Student: The target is a transglycosylase SLT domain-containing protein from Bacillales.

Target sequence: MGVPANWTAGLTELVGRESSWNPSAKNPNSTAHGYAQFLNATRSSYEKKTGLNYSNPVHQLVMMAQYVKDRYGTPEKALAFWDKNKWY

Starting minibinder: SMEERMKIYRSIAKTIIRLIREAMKELGTDSPLLISLISKLEKFIKSEDSDEAEREFKSAVILIVIRIYLIRN

This is the structural model for those sequences.
């Protein structure tokens, strides 16, 4: 499969930018937490969409991958957005 | 510090290994790729602290994530 190389590097980088690879990372000024820094509304939406549980660190990352695909198409585009805005 | 990060990562790795093994067993799914990646996490848990070990942990976790995503889609 030709997908993993681009997605592997890009998601690794985005997780580092968002949470420093800490699944319990918490933004003190919002509801954002975890690897993906999902807000409560985003978490609820993607738990419903995927059937996964955001409390699980692996599920956080799978849901993050789905979010990146849905919103940006690729991690490269998500990183480009992050470079400009310092969030995704 | 690296020492603090590596302790956290080892704890996460142990949890991930347990959860993935339980999920594969319950679903009756056996993925040679996921089994190989779990083995990499087990090796990481026993490795010395280093930048290379940290990179190997992150790579293994993300590859597991991508594999799960592909299975679902």
């Amino acid at each position: 499969m030709g997908v993993p190389a681009n997605w592997t590097a890009g998601l690794t980088e985005l997780v580092g930018r968002e949470s420093s690879w800490n699944p319990s990372a918490k933004n003190p000024n919002s509801t954002a937490h975890g690897y993906a820094q999902f807000l409560n509304a985003t978490r609820s939406s993607y738990e419903k969409k995927t059937g996964l549980n955001y409390s699980n660190p692996v599920h956080q990352l799978v849901m993050m991958a789905q979010y990146v695909k849905d919103r940006y198409g690729t991690p490269e585009k998500a990183l480009a957005f992050w470079d400009k805005n310092k969030w995704y | 510090s690296m020492e603090e990060r590596m302790k956290i990562y080892r704890s996460i790795a142990k949890t991930i290994i347990r959860l993935i093994r339980e999920a594969m067993k319950e679903l009756g799914t056996d993925s040679p790729l996921l089994i190989s990646l779990i083995s990499k996490l087990e090796k990481f848990i026993k490795s010395e602290d280093s930048d290379e070990a940290e990179r190997e942990f992150k790579s293994a976790v993300i590859l597991i994530v991508i594999r799960i995503y592909l299975i679902r889609n």

All structures and effects on binding here are computed by a model, not measured.

Where does the L19N/I62M variant land relative to the starting binder?

Tutor: Above it in predicted binding, so it becomes the incumbent, the design that further substitutions build on. Binder M62 keeps isoleucine's contacts with target T8, L11, T12 and W21 and also reaches L61, while N19 gives up leucine's faint touch on target N56. Flexible methionine may fit this largely nonpolar patch better, though both substitutions arrive together and other contacts shift too.

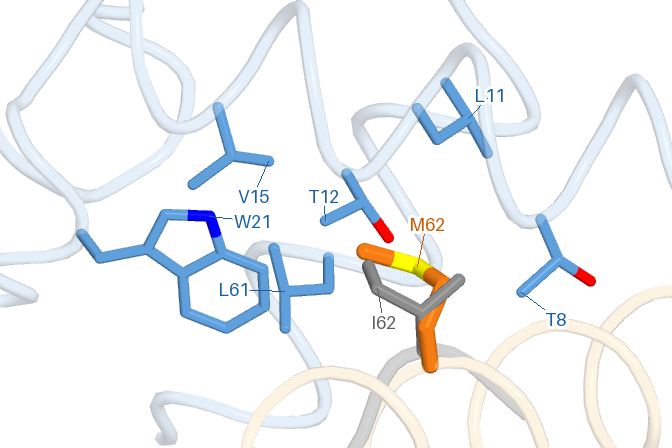
I62M beside target T8, L11, T12, W21 and L61, with the old side chain gray, the new one orange and the target's residues blue. Each close-up shows one of several predicted models, with close polar atoms joined by dashes; the text goes by what most predictions agree on, which may be fewer bonds.

Student: After F57Y/M62I, how well does this binder bind?

Tutor: Probably less well than before, so the incumbent stays. Back as isoleucine, binder position 62 loses target L11 and L61, whereas either ring at 57 only grazes target W21 and Y35. That fits a preference for methionine's reach, without excluding a cost from tyrosine's hydroxyl.

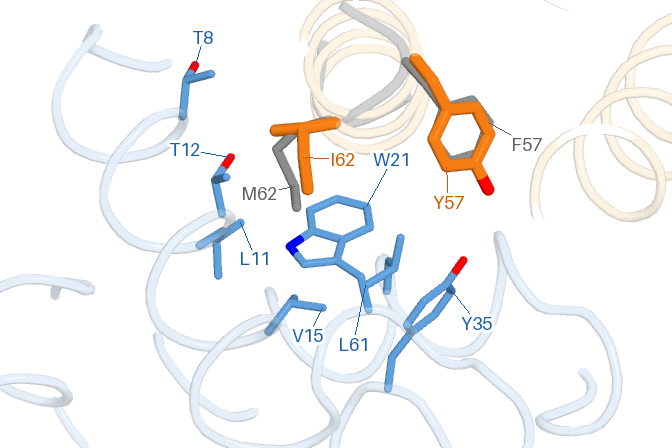
M62I and F57Y with target T8, L11, T12, W21, Y35 and L61.

Student: Should I12A/L70N be avoided?

Tutor: No, it greatly boosts predicted binding and becomes the incumbent. In the binder's first helix, A12 keeps target P23 and lets go of P57, which binder T15 and I16 now meet. A smaller side chain may let that helix settle closer. In the third helix, N70 trades leucine's packing against target V3 for a hydrogen bond to its backbone and contact with target G2. Either substitution, or both, could be responsible.

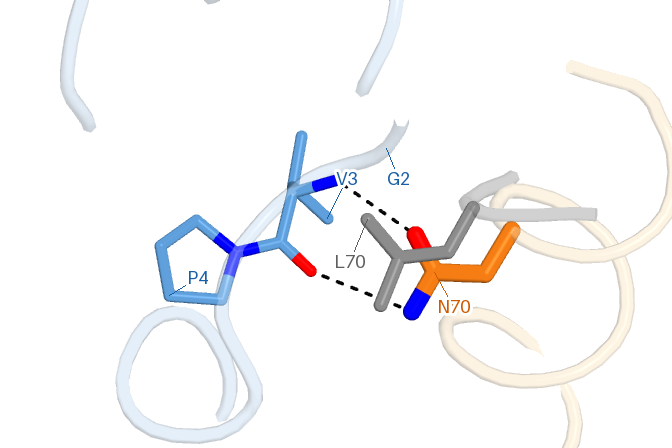
L70N next to target G2, V3 and P4.

Student: Which direction does the affinity for the target move with I16K/N70I?

Tutor: Sharply downward in the prediction, and the variant cannot be placed reliably on the target. In the incumbent, I16 rests against target P57 and V58, a nonpolar spot likely to disfavor charged lysine. An isoleucine side chain at 70 also cannot hydrogen-bond to the backbone of target V3. Their separate costs are unknown.

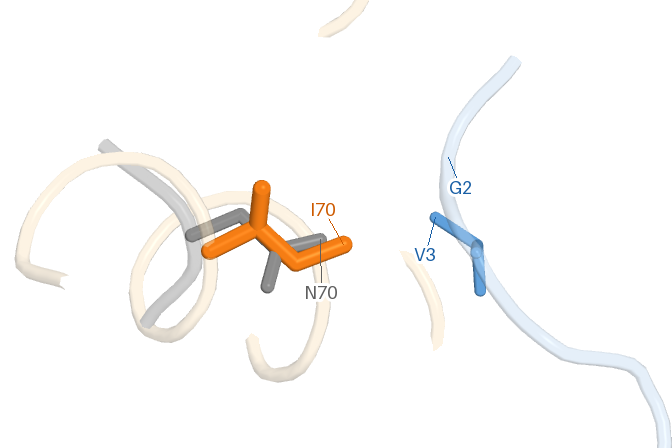
N70I with target G2 and V3.

Student: Where does the I16L/Y69Q variant land relative to the incumbent?

Tutor: Far below it, with no trustworthy bound structure predicted. The incumbent's Y69, in the third helix, lies against target G2, V3, V62, A65 and Q66 and hydrogen-bonds to Q66. Glutamine lacks that broad ring, and leucine changes the shape facing target P57 and V58, so both could hurt.

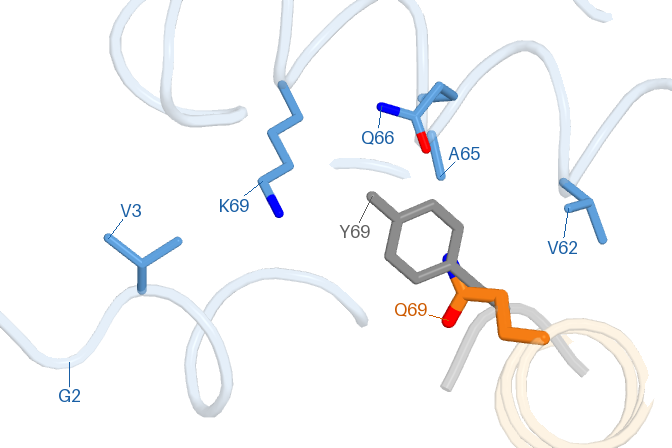
Y69Q among target G2, V3, V62, A65, Q66 and K69.

Student: After L63Q, how well does the binder hold on?

Tutor: Probably about as well as before, and the incumbent stands. Binder L63 only brushes target T8, and glutamine finds no lasting partner, suggesting a peripheral position. A new backbone hydrogen bond between binder N73 and target M1 brings no evident gain.

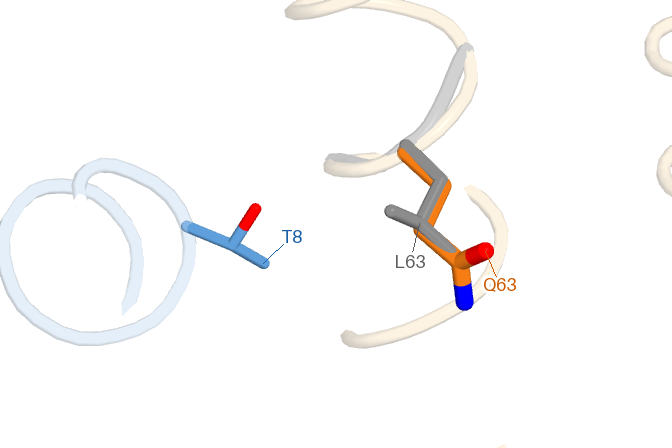
L63Q near target T8.

Student: Should N19L be avoided?

Tutor: Not necessarily; it is predicted to be neutral, so N19 stays. Leucine sits against target P57, where asparagine only skims N56 and P57, but binder I16 loses its own contact with that proline. The packing seems to be redistributed more than improved.

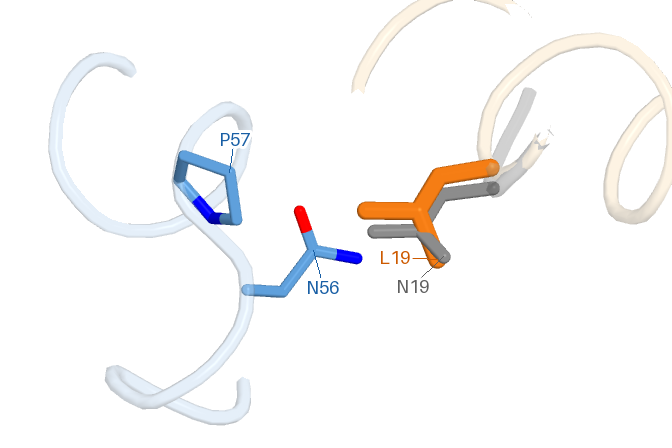
N19L beside target N56 and P57.

Student: Which way does affinity move with A12Y?

Tutor: Steeply downward, as modelled. Tyrosine still meets target P23, but binder I8 comes off target N22, and binder T15 and I16 come off target P57. The bulky ring probably props the first helix away from the target's loops.

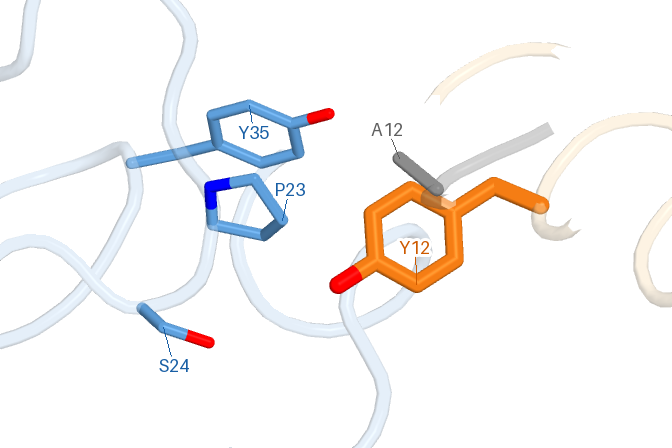
A12Y with target P23, S24 and Y35.

Student: Where does K58V/I66W land against the incumbent?

Tutor: Far below it in the prediction, with no dependable placement on the target. In the incumbent's third helix, K58 lies along target T12 and W21, and I66 touches target V3. Valine may be too short and tryptophan too large, but this pair cannot separate those explanations.

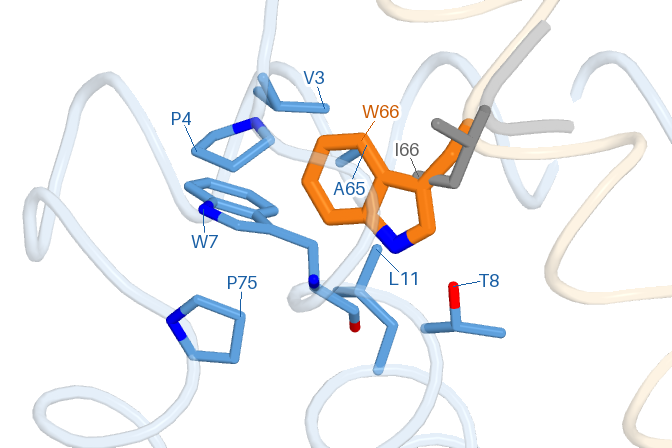
I66W laid onto the earlier design's pose, near target V3, P4, W7, T8 and L11.

Student: After I8F/I66V, how well does this binder bind?

Tutor: Probably much less well. Binder position 8 moves from target N22 to P23, and position 66 from target V3 to T8. Binder T15 and I16 also lose target P57, and binder K58 loses target T12. A larger side chain on one helix and a smaller one on the other may shift how the whole binder sits.

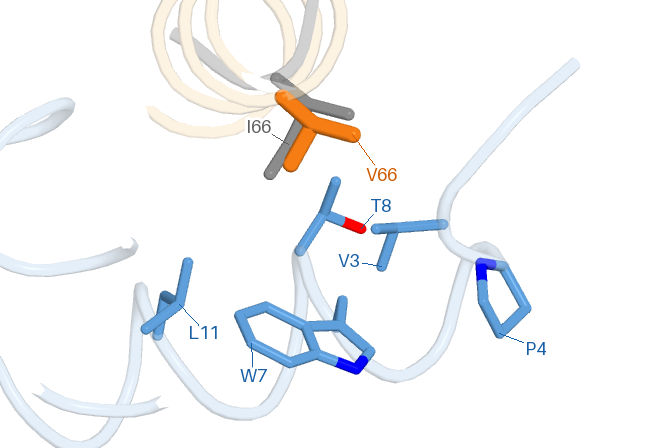
I66V with target V3, P4, W7, T8 and L11.

Student: Should Y69L be avoided?

Tutor: Yes, predicted binding drops heavily. Leucine retains target V3 and V62 but loses G2, A65 and Q66, including the hydrogen bond. Being nonpolar is apparently not enough here: tyrosine offers a wider surface and a polar tip.

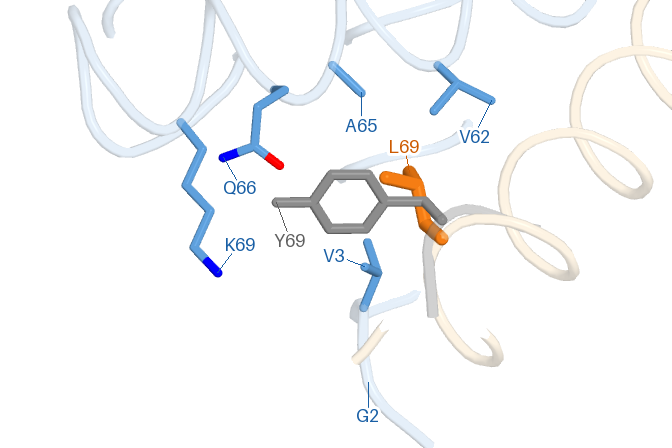
Y69L among target G2, V3, V62, A65 and Q66.

Student: Which direction does affinity move with I16L alone?

Tutor: Far downward, by the model's estimate. Leucine keeps target V58, but both it and binder T15 lose target P57. Since leucine and isoleucine are the same size, the fit probably depends on where the side chain branches.

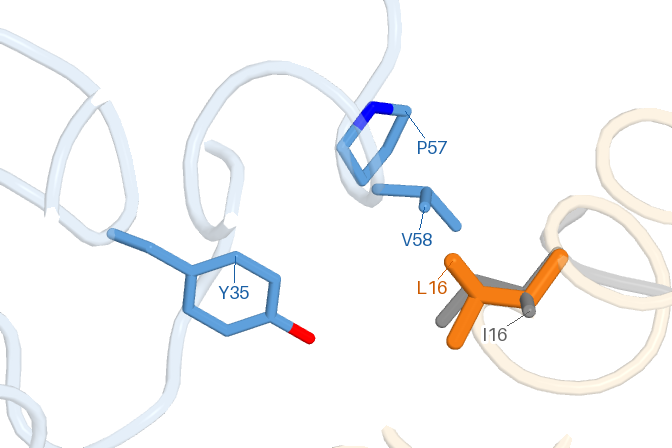
I16L beside target Y35, P57 and V58.

Student: Where does the R72L variant land?

Tutor: On par with the incumbent in predicted binding, so R72 stays. Near the end of the binder's third helix, leucine keeps the contact with target L52 but loses arginine's hydrogen bond to the backbone of target T50. Binder N73 gains a hydrogen bond to target Q66, which may compensate.

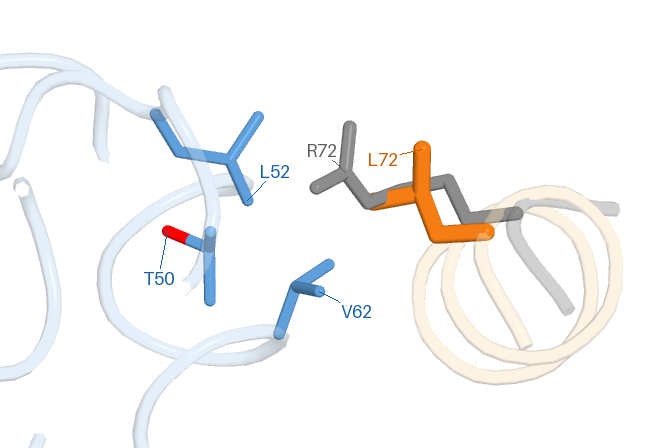
R72L with target T50, L52 and V62.

Student: After F57I, how well does the binder bind?

Tutor: Probably far less well, and the model no longer settles on a convincing complex. Binder F57 rests against target W21 in the incumbent. A flat aromatic ring likely suits that tryptophan better than branched isoleucine, and it may also support the binder's own fold.

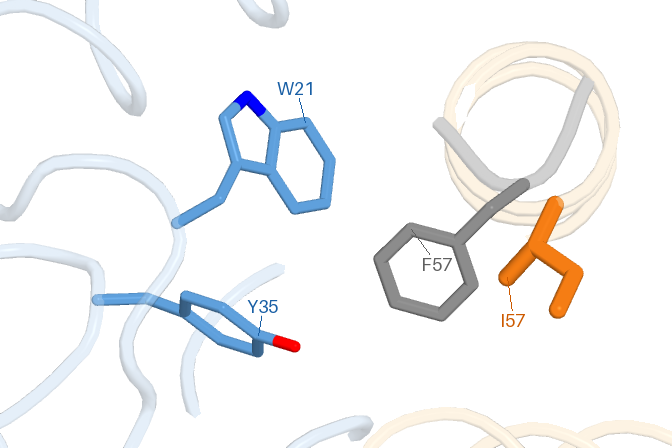
F57I near target W21 and Y35.

Student: Should L63S/Y69L be avoided?

Tutor: Yes, binding is expected to drop. Serine gives up a marginal touch on target T8, while L69 meets target V3, V62 and A65 but loses G2 and Q66. Given Y69L alone, the missing tyrosine is the likely cause. The fall is smaller this time, though the contacts do not show how serine would soften it.

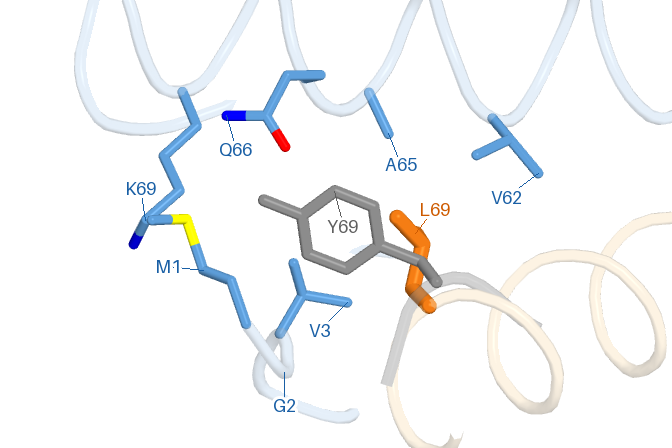
Y69L with target M1, G2, V3, V62, A65 and Q66.

Student: Which way does affinity move with I20T?

Tutor: Upward in the prediction, making this variant the incumbent. Both side chains only graze target V58. Around them, binder N19 gains target V58 and binder L63 gains target T8, while binder I16 loses target P57. A smaller, more polar residue may suit this edge, but its own contacts do not explain the gain.

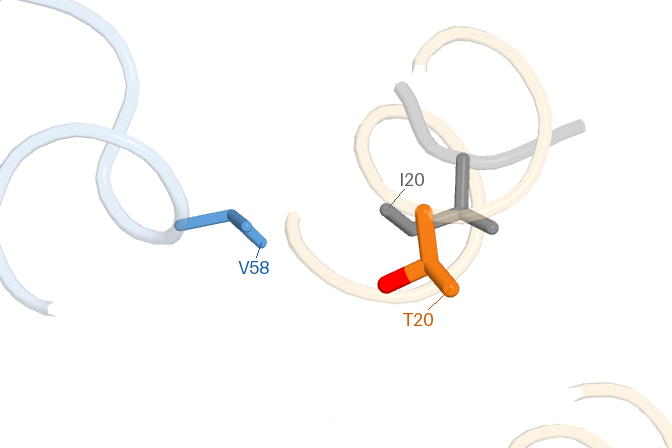
I20T next to target V58.

Student: Where does the R72W variant land relative to this incumbent?

Tutor: Below it, as computed. Tryptophan leans on target T50 and V62, giving up arginine's hydrogen bond to the T50 backbone and its contact with target L52. Binder I68 also loses target V62. Since leucine is tolerated without that hydrogen bond, the ring's bulk or the lost packing is the likelier problem.

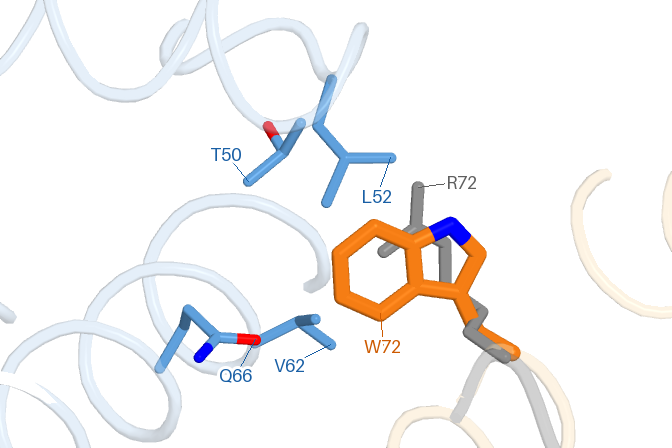
R72W among target T50, L52, V62 and Q66.

Student: After I8L, how well does this binder bind?

Tutor: Probably about as well as before, so I8 stays. Leucine preserves the contact with target N22, although binder A12 slips off target P23. Branching seems to matter less here than at binder position 16.

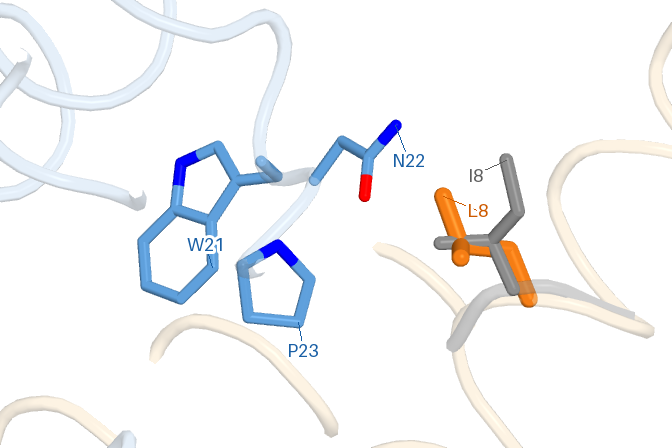
I8L beside target W21, N22 and P23.

Student: Which variant ranks highest overall?

Tutor: The one carrying I12A/L19N/I20T/I62M/L70N. It is predicted to bind far better than the start, with a confidently modelled interface.

Its sequence: SMEERMKIYRSAAKTIIRNTREAMKELGTDSPLLISLISKLEKFIKSEDSDEAEREFKSAVMLIVIRIYNIRN

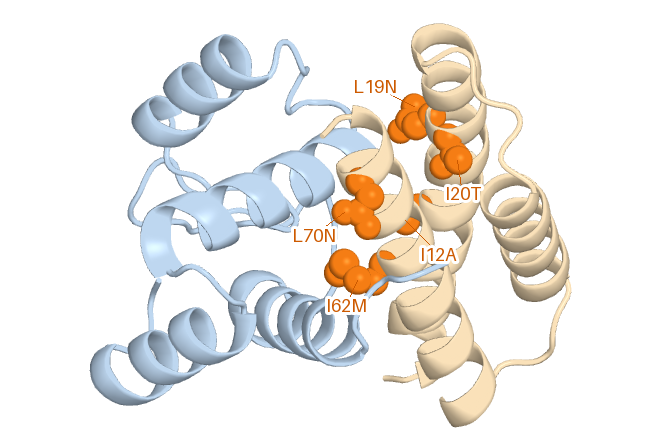
The whole final complex, with the target pale blue, the binder pale orange and the side chains that differ from the start as orange spheres.

Student: What does this target want from a binder?

Tutor: The predictions favor closely fitted, mostly nonpolar packing from two helices. On the binder's third helix, they favor phenylalanine at 57 against target W21, methionine at 62 against target T8, L11 and W21, and tyrosine at 69 against target A65 and Q66. Binder K58, V61, V65, I66 and I68 fill out that face, and either arginine or leucine serves at 72 against target L52. Asparagine is retained at 70, though it is never tested alone and has no steady contact in the final complex.

On the first helix, they favor small alanine at 12 against target P23, isoleucine at 16 against target V58, and threonine at the edge position 20. Binder positions 19 and 63 accept polar residues or leucine, and 8 accepts either leucine or isoleucine. The predictions disfavor large rings at 12 and 72, losing the aromatic rings at 57 and 69, and even a change of branching at 16.